Reshaping a nanobody against a rhodanese domain

The target is a rhodanese domain-containing protein from Sutterellaceae: MNLRIAAAAFSAVAMLCSSVYAQEPVNPQPATPLTYENPAYQKITPDVAKKMMEEGGVVVIDVREPNEYAEGHVKGAVNVPLSTLKPGVKLEAAPDLNQKVLVQCKSGVRAEKASKILVESGYKHVYNFYGTSQWPFGLVK

The starting binder is a nanobody (VHH): QVQLVETGGGLVQPGGSLRLSCTASGFTFGKYVITWYRQAPGKQRELVAVIIGADGFTNYTDSVRGRFTISRDNTKNMVYLQMNSLKPEDTAVYYCNVQALGSWGQGTQVTVSS

Here is the predicted structure of the unmutated complex.
């Protein structure tokens, strides 16, 4: 009885008909499992977040604790620790609820929690771009 | 199950135009962040264009700015990439991606050659 071998053969056939030209499409999404859903909230990849920052008109919030921020952070990010966020918050860096707000932490988990609070506080355009562990464009101190 | 299908690729001369389309089954594009990526032979996949929000805010990689236009038609549940003034450097497989879901299509080949 070798059902496990047969299952492996199925997966090998499905995956490896790919040509020499084809690398499997790489999903740029970080592996962090994030489950919050709301019309005002979206997850985005670091490369998309970078393009939004380059265009301007965004506020970038780092919701890690101050010691983590001081060790290295995304250029231009304002530290607003998740521990300080409460429902009804109005961010000093983004007093207009229509401001596009990009949120990050280390891996995206605290950023999702913070994003939920921001959406519940009335922010209309909240984007979670995960965090410093997935950020390939360098950190500043 | 979300599936994305890219169409509209082909062979075109330099200076020509193509319009790529992305359609979805099991998913409505709506206000979601949608991207086009491309991958040329021997190169890493690169971001080409992004459309953000229901109001159609867009951005592009520098090499295509002014030549390519991403757009969304929510009445047809379609996303487009209009590619004008095509160059040999634009030769690649083009992929549609839904950022929130990490969903990808199979890609459509664009070849710019005289």

The site combines a target helix carrying D47, V48, K51, M52 and E55 with strand residues Q42, K43, I44 and Y127 and neighboring loops. The nanobody meets it with all three CDR loops and part of its framework. Numbering runs sequentially along each chain, without an antibody scheme. All structures and binding effects here are computed, not measured.

The first design makes the changes K31W, Q99W and A100W. In the starting binder, the initial running best, K31 rests on target P39 and makes a backbone hydrogen bond to Q42. In CDR3, Q99 contacts target I44 and V48 and hydrogen-bonds to T45, while A100 bonds through its backbone to K43. The variant shows sharply reduced predicted binding. No reliable placement emerges, perhaps because the tryptophans crowd a closely fitted surface.

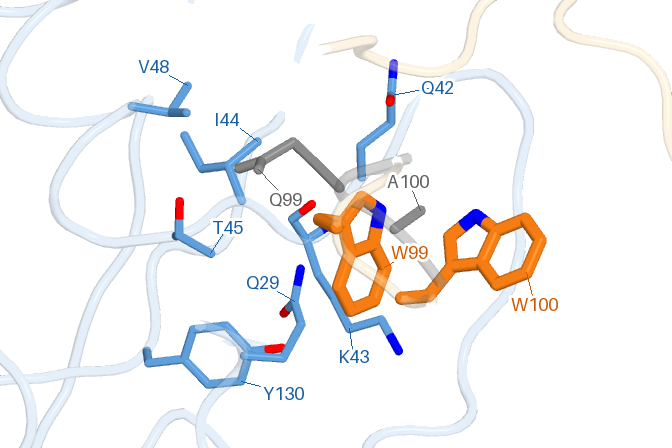
Q99W and A100W overlaid on the earlier pose near target K43, I44 and T45, with old side chains gray, new ones orange and target residues blue. Throughout, dashed lines are the polar contacts of just the one model drawn; the text counts only contacts that most of the models share.

Next come Y32V, V33I and V50L. Binder Y32 lies against target Q42, V33 bonds to Q42 through its backbone and touches I44 and Y127, and V50 meets V48. Together the changes make predicted binding much worse. The complex cannot be modelled with confidence, so contacts do not reveal which change is responsible.

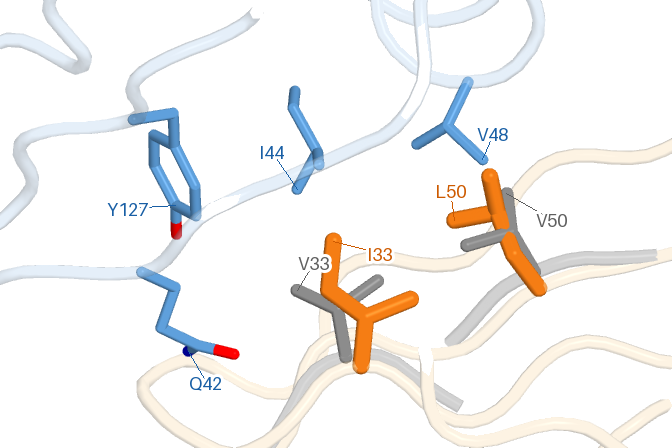
V33I and V50L overlaid on the earlier pose near target I44, V48 and Y127.

Y32T, V50W and Q99N alter the binder's contacts with target Q42, V48 and T45, respectively. This binder is a far weaker predicted hit than the running best, and its position is uncertain. Asparagine may be too short to reach T45, or tryptophan too bulky beside V48.

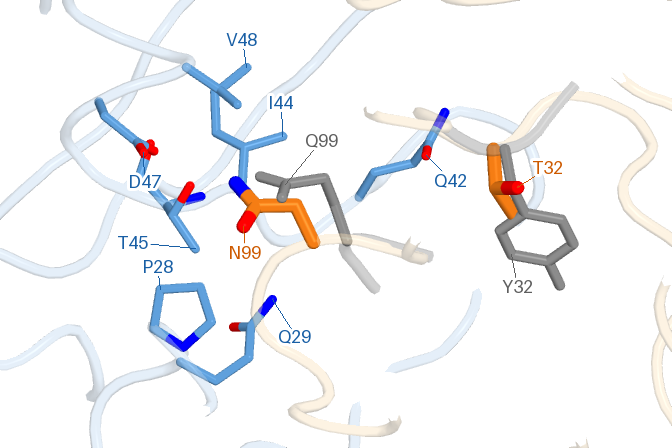
Q99N and Y32T overlaid on the earlier pose near target Q42, I44 and T45.

Consider I52R, F57L and G102D. In CDR2, I52 sits against target M52 and Y127 and F57 against E55, while G102 in CDR3 only grazes Q29. The combination worsens predicted binding greatly and yields no dependable structure. One plausible cost is the charge that arginine brings to a hydrophobic patch.

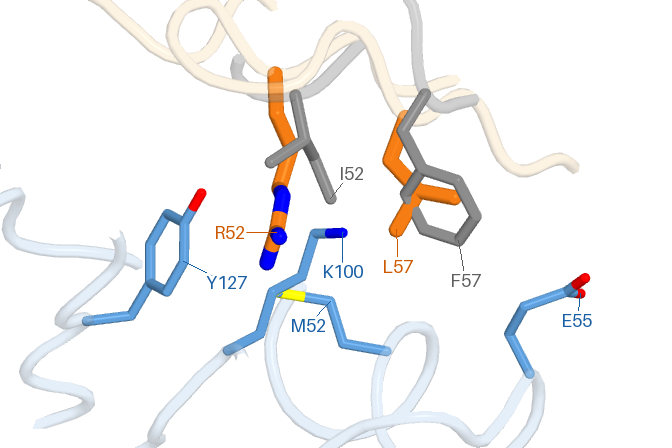
I52R and F57L overlaid on the earlier pose near target M52, E55 and Y127.

Q99S, A100K and G102D all fall in CDR3, where the old residues bond to target T45, bond to K43 and brush Q29. Against the running best, this design likely loses on binding. The binder moves, its S99 retains only I44, its new lysine touches E37, and D102 finds no steady partner. The lost bonds to T45 and K43 probably matter.

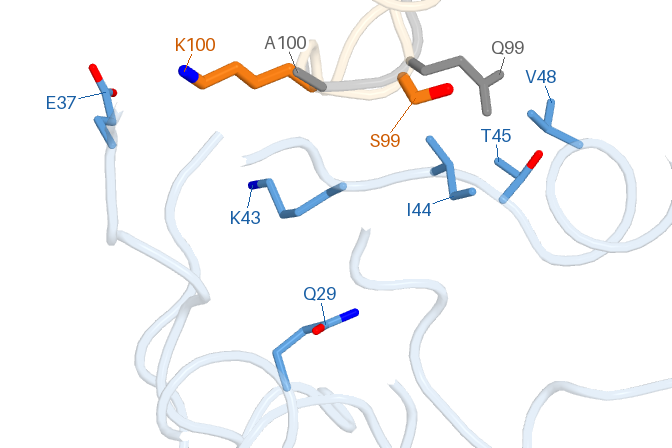
Q99S and A100K near target E37, K43, I44 and T45.

Another design combines A54R, A100S and G102D. Binder A54 has no steady partner, A100 bonds to target K43, and G102 skims Q29. The variant shows improved predicted binding and becomes the running best. R54 lies on target P39 and bonds to its backbone, S100 bonds to Q42 and the K43 backbone, and D102 meets N27. The added hydrogen bonds may outweigh what is lost as the binder resettles: the contacts of V33 with target Y127 and Q99 with V48.

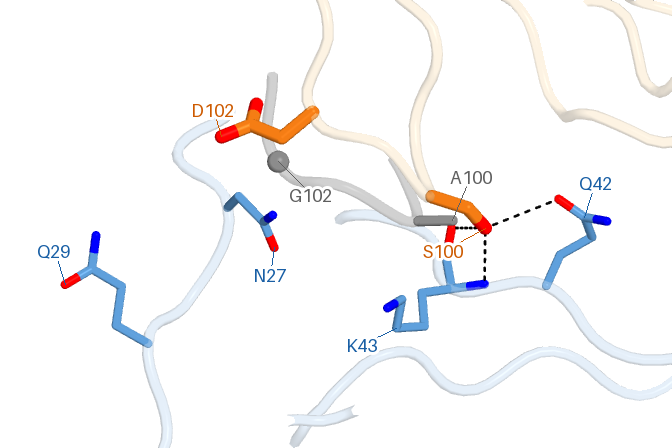
A100S and G102D near target N27, Q42 and K43.

On this new background come F29L, I52L and R54A. Binder F29 makes no lasting contact, I52 touches target M52 and Y127, and R54 holds P39. Predicted binding stays about the same, and the changes are not kept. In an adjusted orientation, L29 remains unengaged, L52 keeps both partners and adds target K100, and A54 just brushes H125. Either the arginine is dispensable or the other changes compensate.

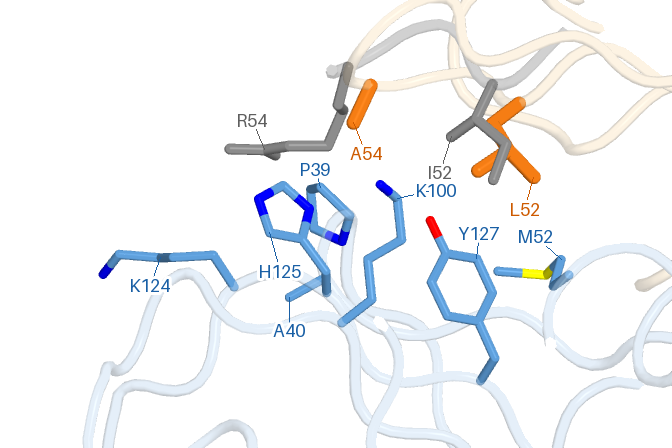
I52L and R54A near target P39, M52, K100 and Y127.

T35N, I52K and D55G replace the binder's glancing contact with target V48, its packing against M52 and Y127, and its salt bridge to K100. The result is a much weaker predicted hit, with no trustworthy arrangement. Adding a positive charge and removing a negative one near target K100 could both be costly.

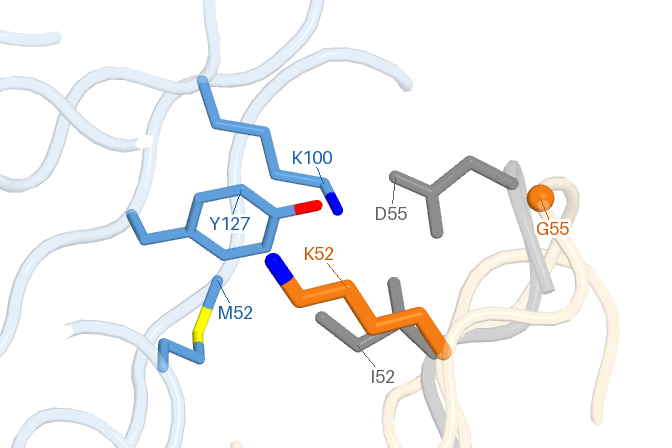
I52K and D55G overlaid on the earlier pose near target M52, K100 and Y127.

Consider Y32H, Q99S and D102S. Binder Y32 now only skims target Q42, Q99 contacts I44 and bonds to T45, and D102 rests on N27. These changes greatly worsen predicted binding, leaving the placement unresolved. Every design that replaces Q99 has lost ground, which suggests that its reach and amide matter, although it is never changed alone.

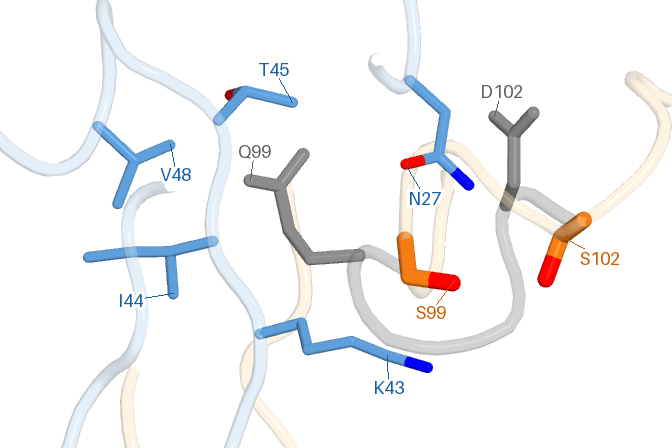
Q99S and D102S overlaid on the earlier pose near target N27, I44 and T45.

The single change S100K replaces the binder serine that bonds to target Q42 and K43. Against the running best, it likely loses on binding by a wide margin. The lysine forms a salt bridge with target E37, but the serine's bonds vanish, the binder shifts, and its V33 stops packing against Q42. An exposed charge pair seems a poor substitute for a close fit to the strand.

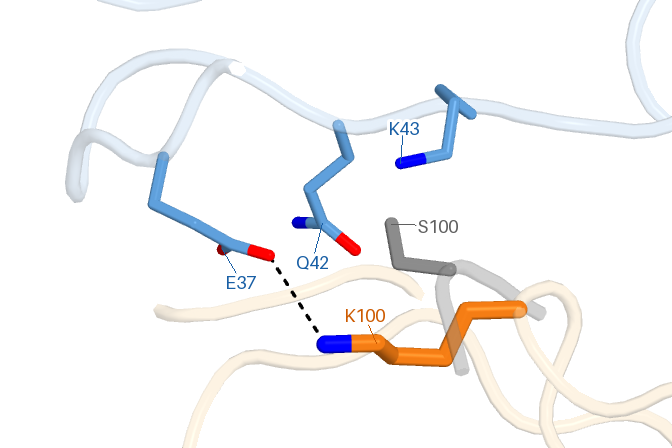
S100K near target E37, Q42 and K43.

F57W enlarges a CDR2 ring that now lies against target M52 and E55. The variant shows improved predicted binding and is carried forward. W57 keeps both contacts, extends to target K51 and hydrogen-bonds to E55, while a shift costs binder N59 its bond to the K51 backbone. Tryptophan probably suits this helix because it offers both a broad face and an NH donor.

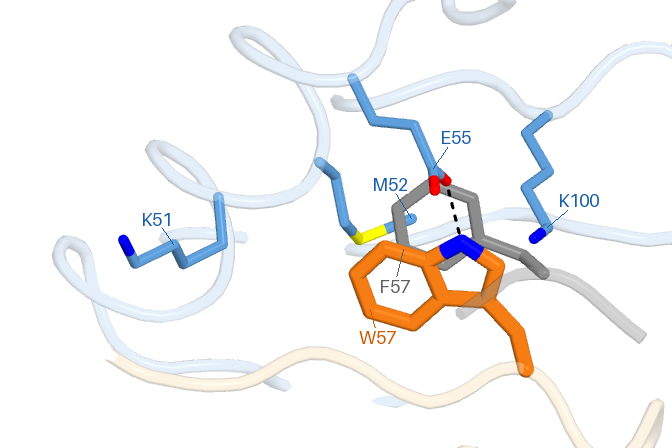
F57W near target K51, M52 and E55.

The next changes are R54L, S100N and S103G. Binder R54 bonds to the backbones of target P39 and K124, S100 bonds to Q42 and K43, and S103 grazes Q29. Predicted binding worsens. With the binder repositioned, L54 only brushes P39, N100 keeps the K43 bond but loses Q42, and G103 has no steady contact. Since R54 was removed earlier without a net penalty, losing the serine at 100 may contribute.

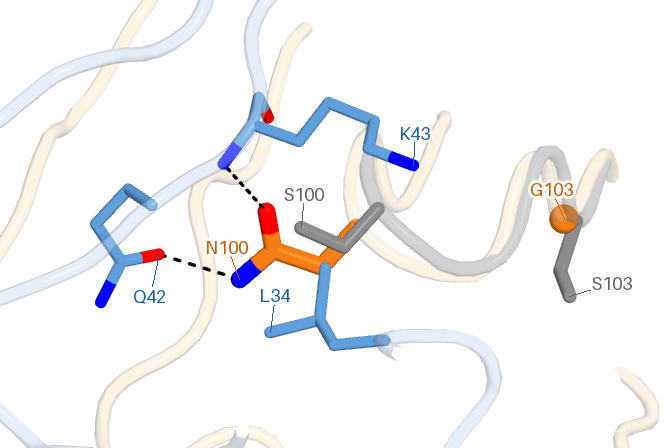
S100N and S103G, with the old binder overlaid on the new pose, near target L34, Q42 and K43.

D102F replaces a CDR3 aspartate that by now scarcely reaches target Q29. This binder is a far weaker predicted hit than the running best. F102 finds no stable partner, and as the binder moves, R54 loses its bond to target P39 and W57 leaves K51. Local contacts do not explain so large an effect, which may arise through the loop's shape.

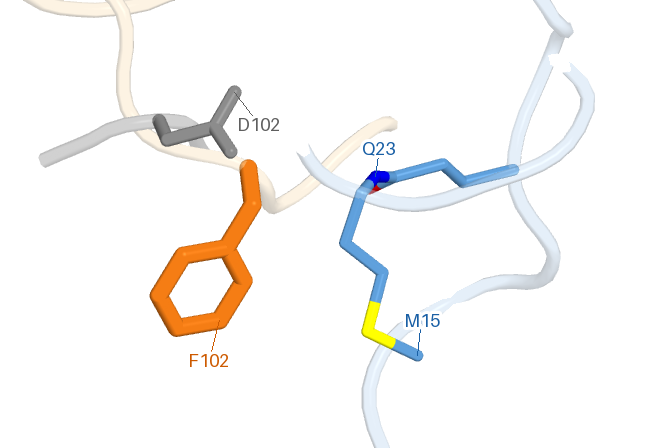
D102F, with the old binder overlaid on the new pose, near target M15 and Q23.

Consider V33M, I52T and N59V, whose old residues touch target Q42 and I44, M52 and Y127, and K51, respectively. They leave predicted binding about level and are not retained. M33 bonds through its backbone to Q42 and spreads across I44, V48, M52 and Y127, while T52 largely withdraws and V59 touches K51 and E55. The binder shifts and trades several other contacts. Methionine may be covering the patch that threonine vacates.

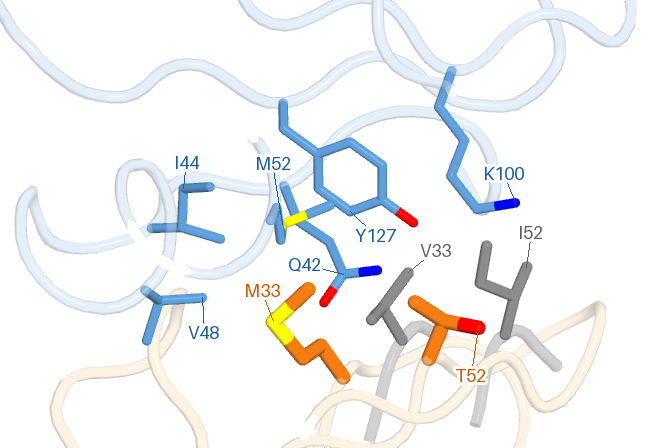
V33M and I52T near target I44, V48, M52 and Y127.

K31T, I34V and I52F alter CDR1 and CDR2. Binder K31 currently forms a salt bridge with target E37, I34 has no steady contact, and I52 meets M52 and Y127. The design likely wins on binding and becomes the running best. After some repositioning, T31 rests on target P39, V34 stays unengaged, and F52 adds V48 to the isoleucine's partners. Fuller hydrophobic coverage is a reasonable explanation, though no design isolates it.

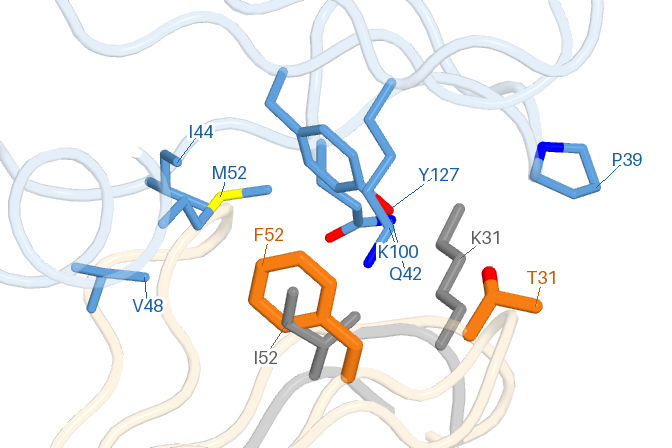
I52F and K31T near target P39, V48, M52 and Y127.

F52R, N59Y and S103A replace that phenylalanine on target V48, M52 and Y127, an asparagine against K51, and a serine with no steady partner. The variant shows greatly reduced predicted binding and no credible complex. As in the other designs with arginine or lysine at binder position 52, a charge on the hydrophobic patch is a likely liability.

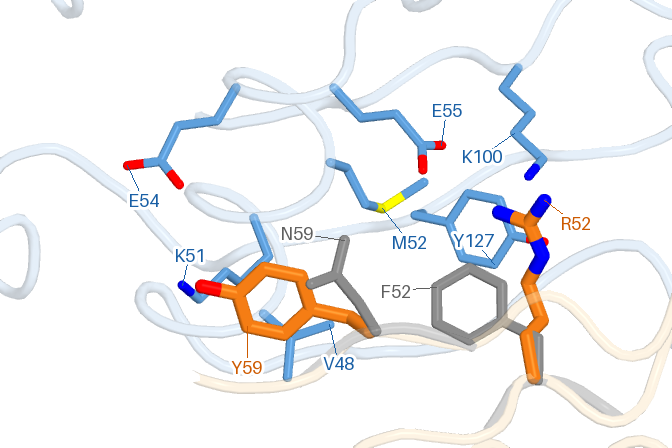
F52R and N59Y overlaid on the earlier pose near target V48, K51, M52 and Y127.

V33F, N59D and S100N alter binder residues that contact, in turn, target Q42 and I44, then K51, then L34, Q42 and K43. Predicted binding falls steeply, and no orientation is well supported. A rigid ring at 33 may not fit where flexible methionine did, and asparagine at 100 again appears in a losing design.

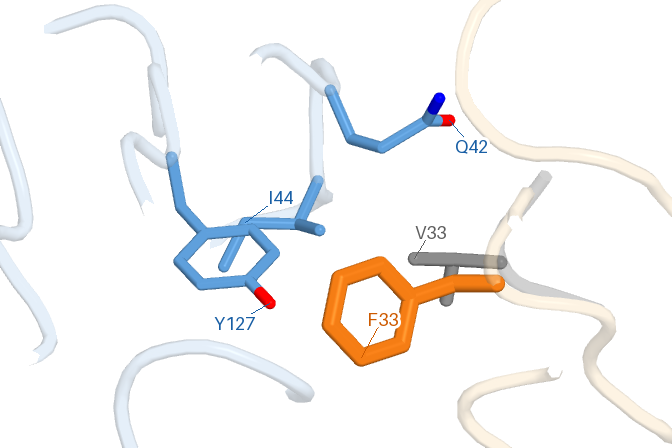
V33F overlaid on the earlier pose near target Q42, I44 and Y127.

The best design overall carries K31T, I34V, I52F, A54R, F57W, A100S and G102D. It has a confidently modelled interface and is predicted to bind far better than the start.

Its sequence is: QVQLVETGGGLVQPGGSLRLSCTASGFTFGTYVVTWYRQAPGKQRELVAVIFGRDGWTNYTDSVRGRFTISRDNTKNMVYLQMNSLKPEDTAVYYCNVQSLDSWGQGTQVTVSS

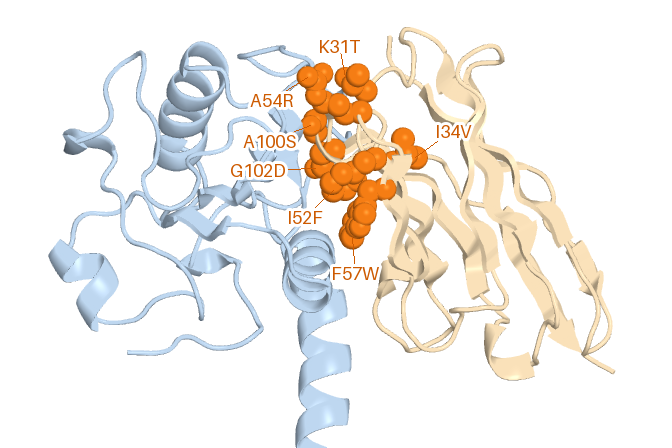
The final complex, with the target pale blue, the binder pale orange and side chains that differ from the start as orange spheres.

Against this target, the predictions favor hydrophobic coverage of V48, M52 and Y127, supplied by binder F52 beside V50, and tryptophan at 57 to lie along the helix and bond to E55. Along target Q42 to T45, they favor close polar pairing: the backbone of binder V33, glutamine at 99 and a small serine at 100. Around this core, binder Y37 bonds to target T45 and D47, D55 and D62 pair with K100 and K51, and R54 makes contacts that appear replaceable.

The clearest changes to avoid are lysine at binder position 100 and phenylalanine at 102, each predicted to be damaging alone. With less certainty, because the changes come in groups, the predictions also disfavor positive charge at 52, replacement of Q99, and larger side chains at 50.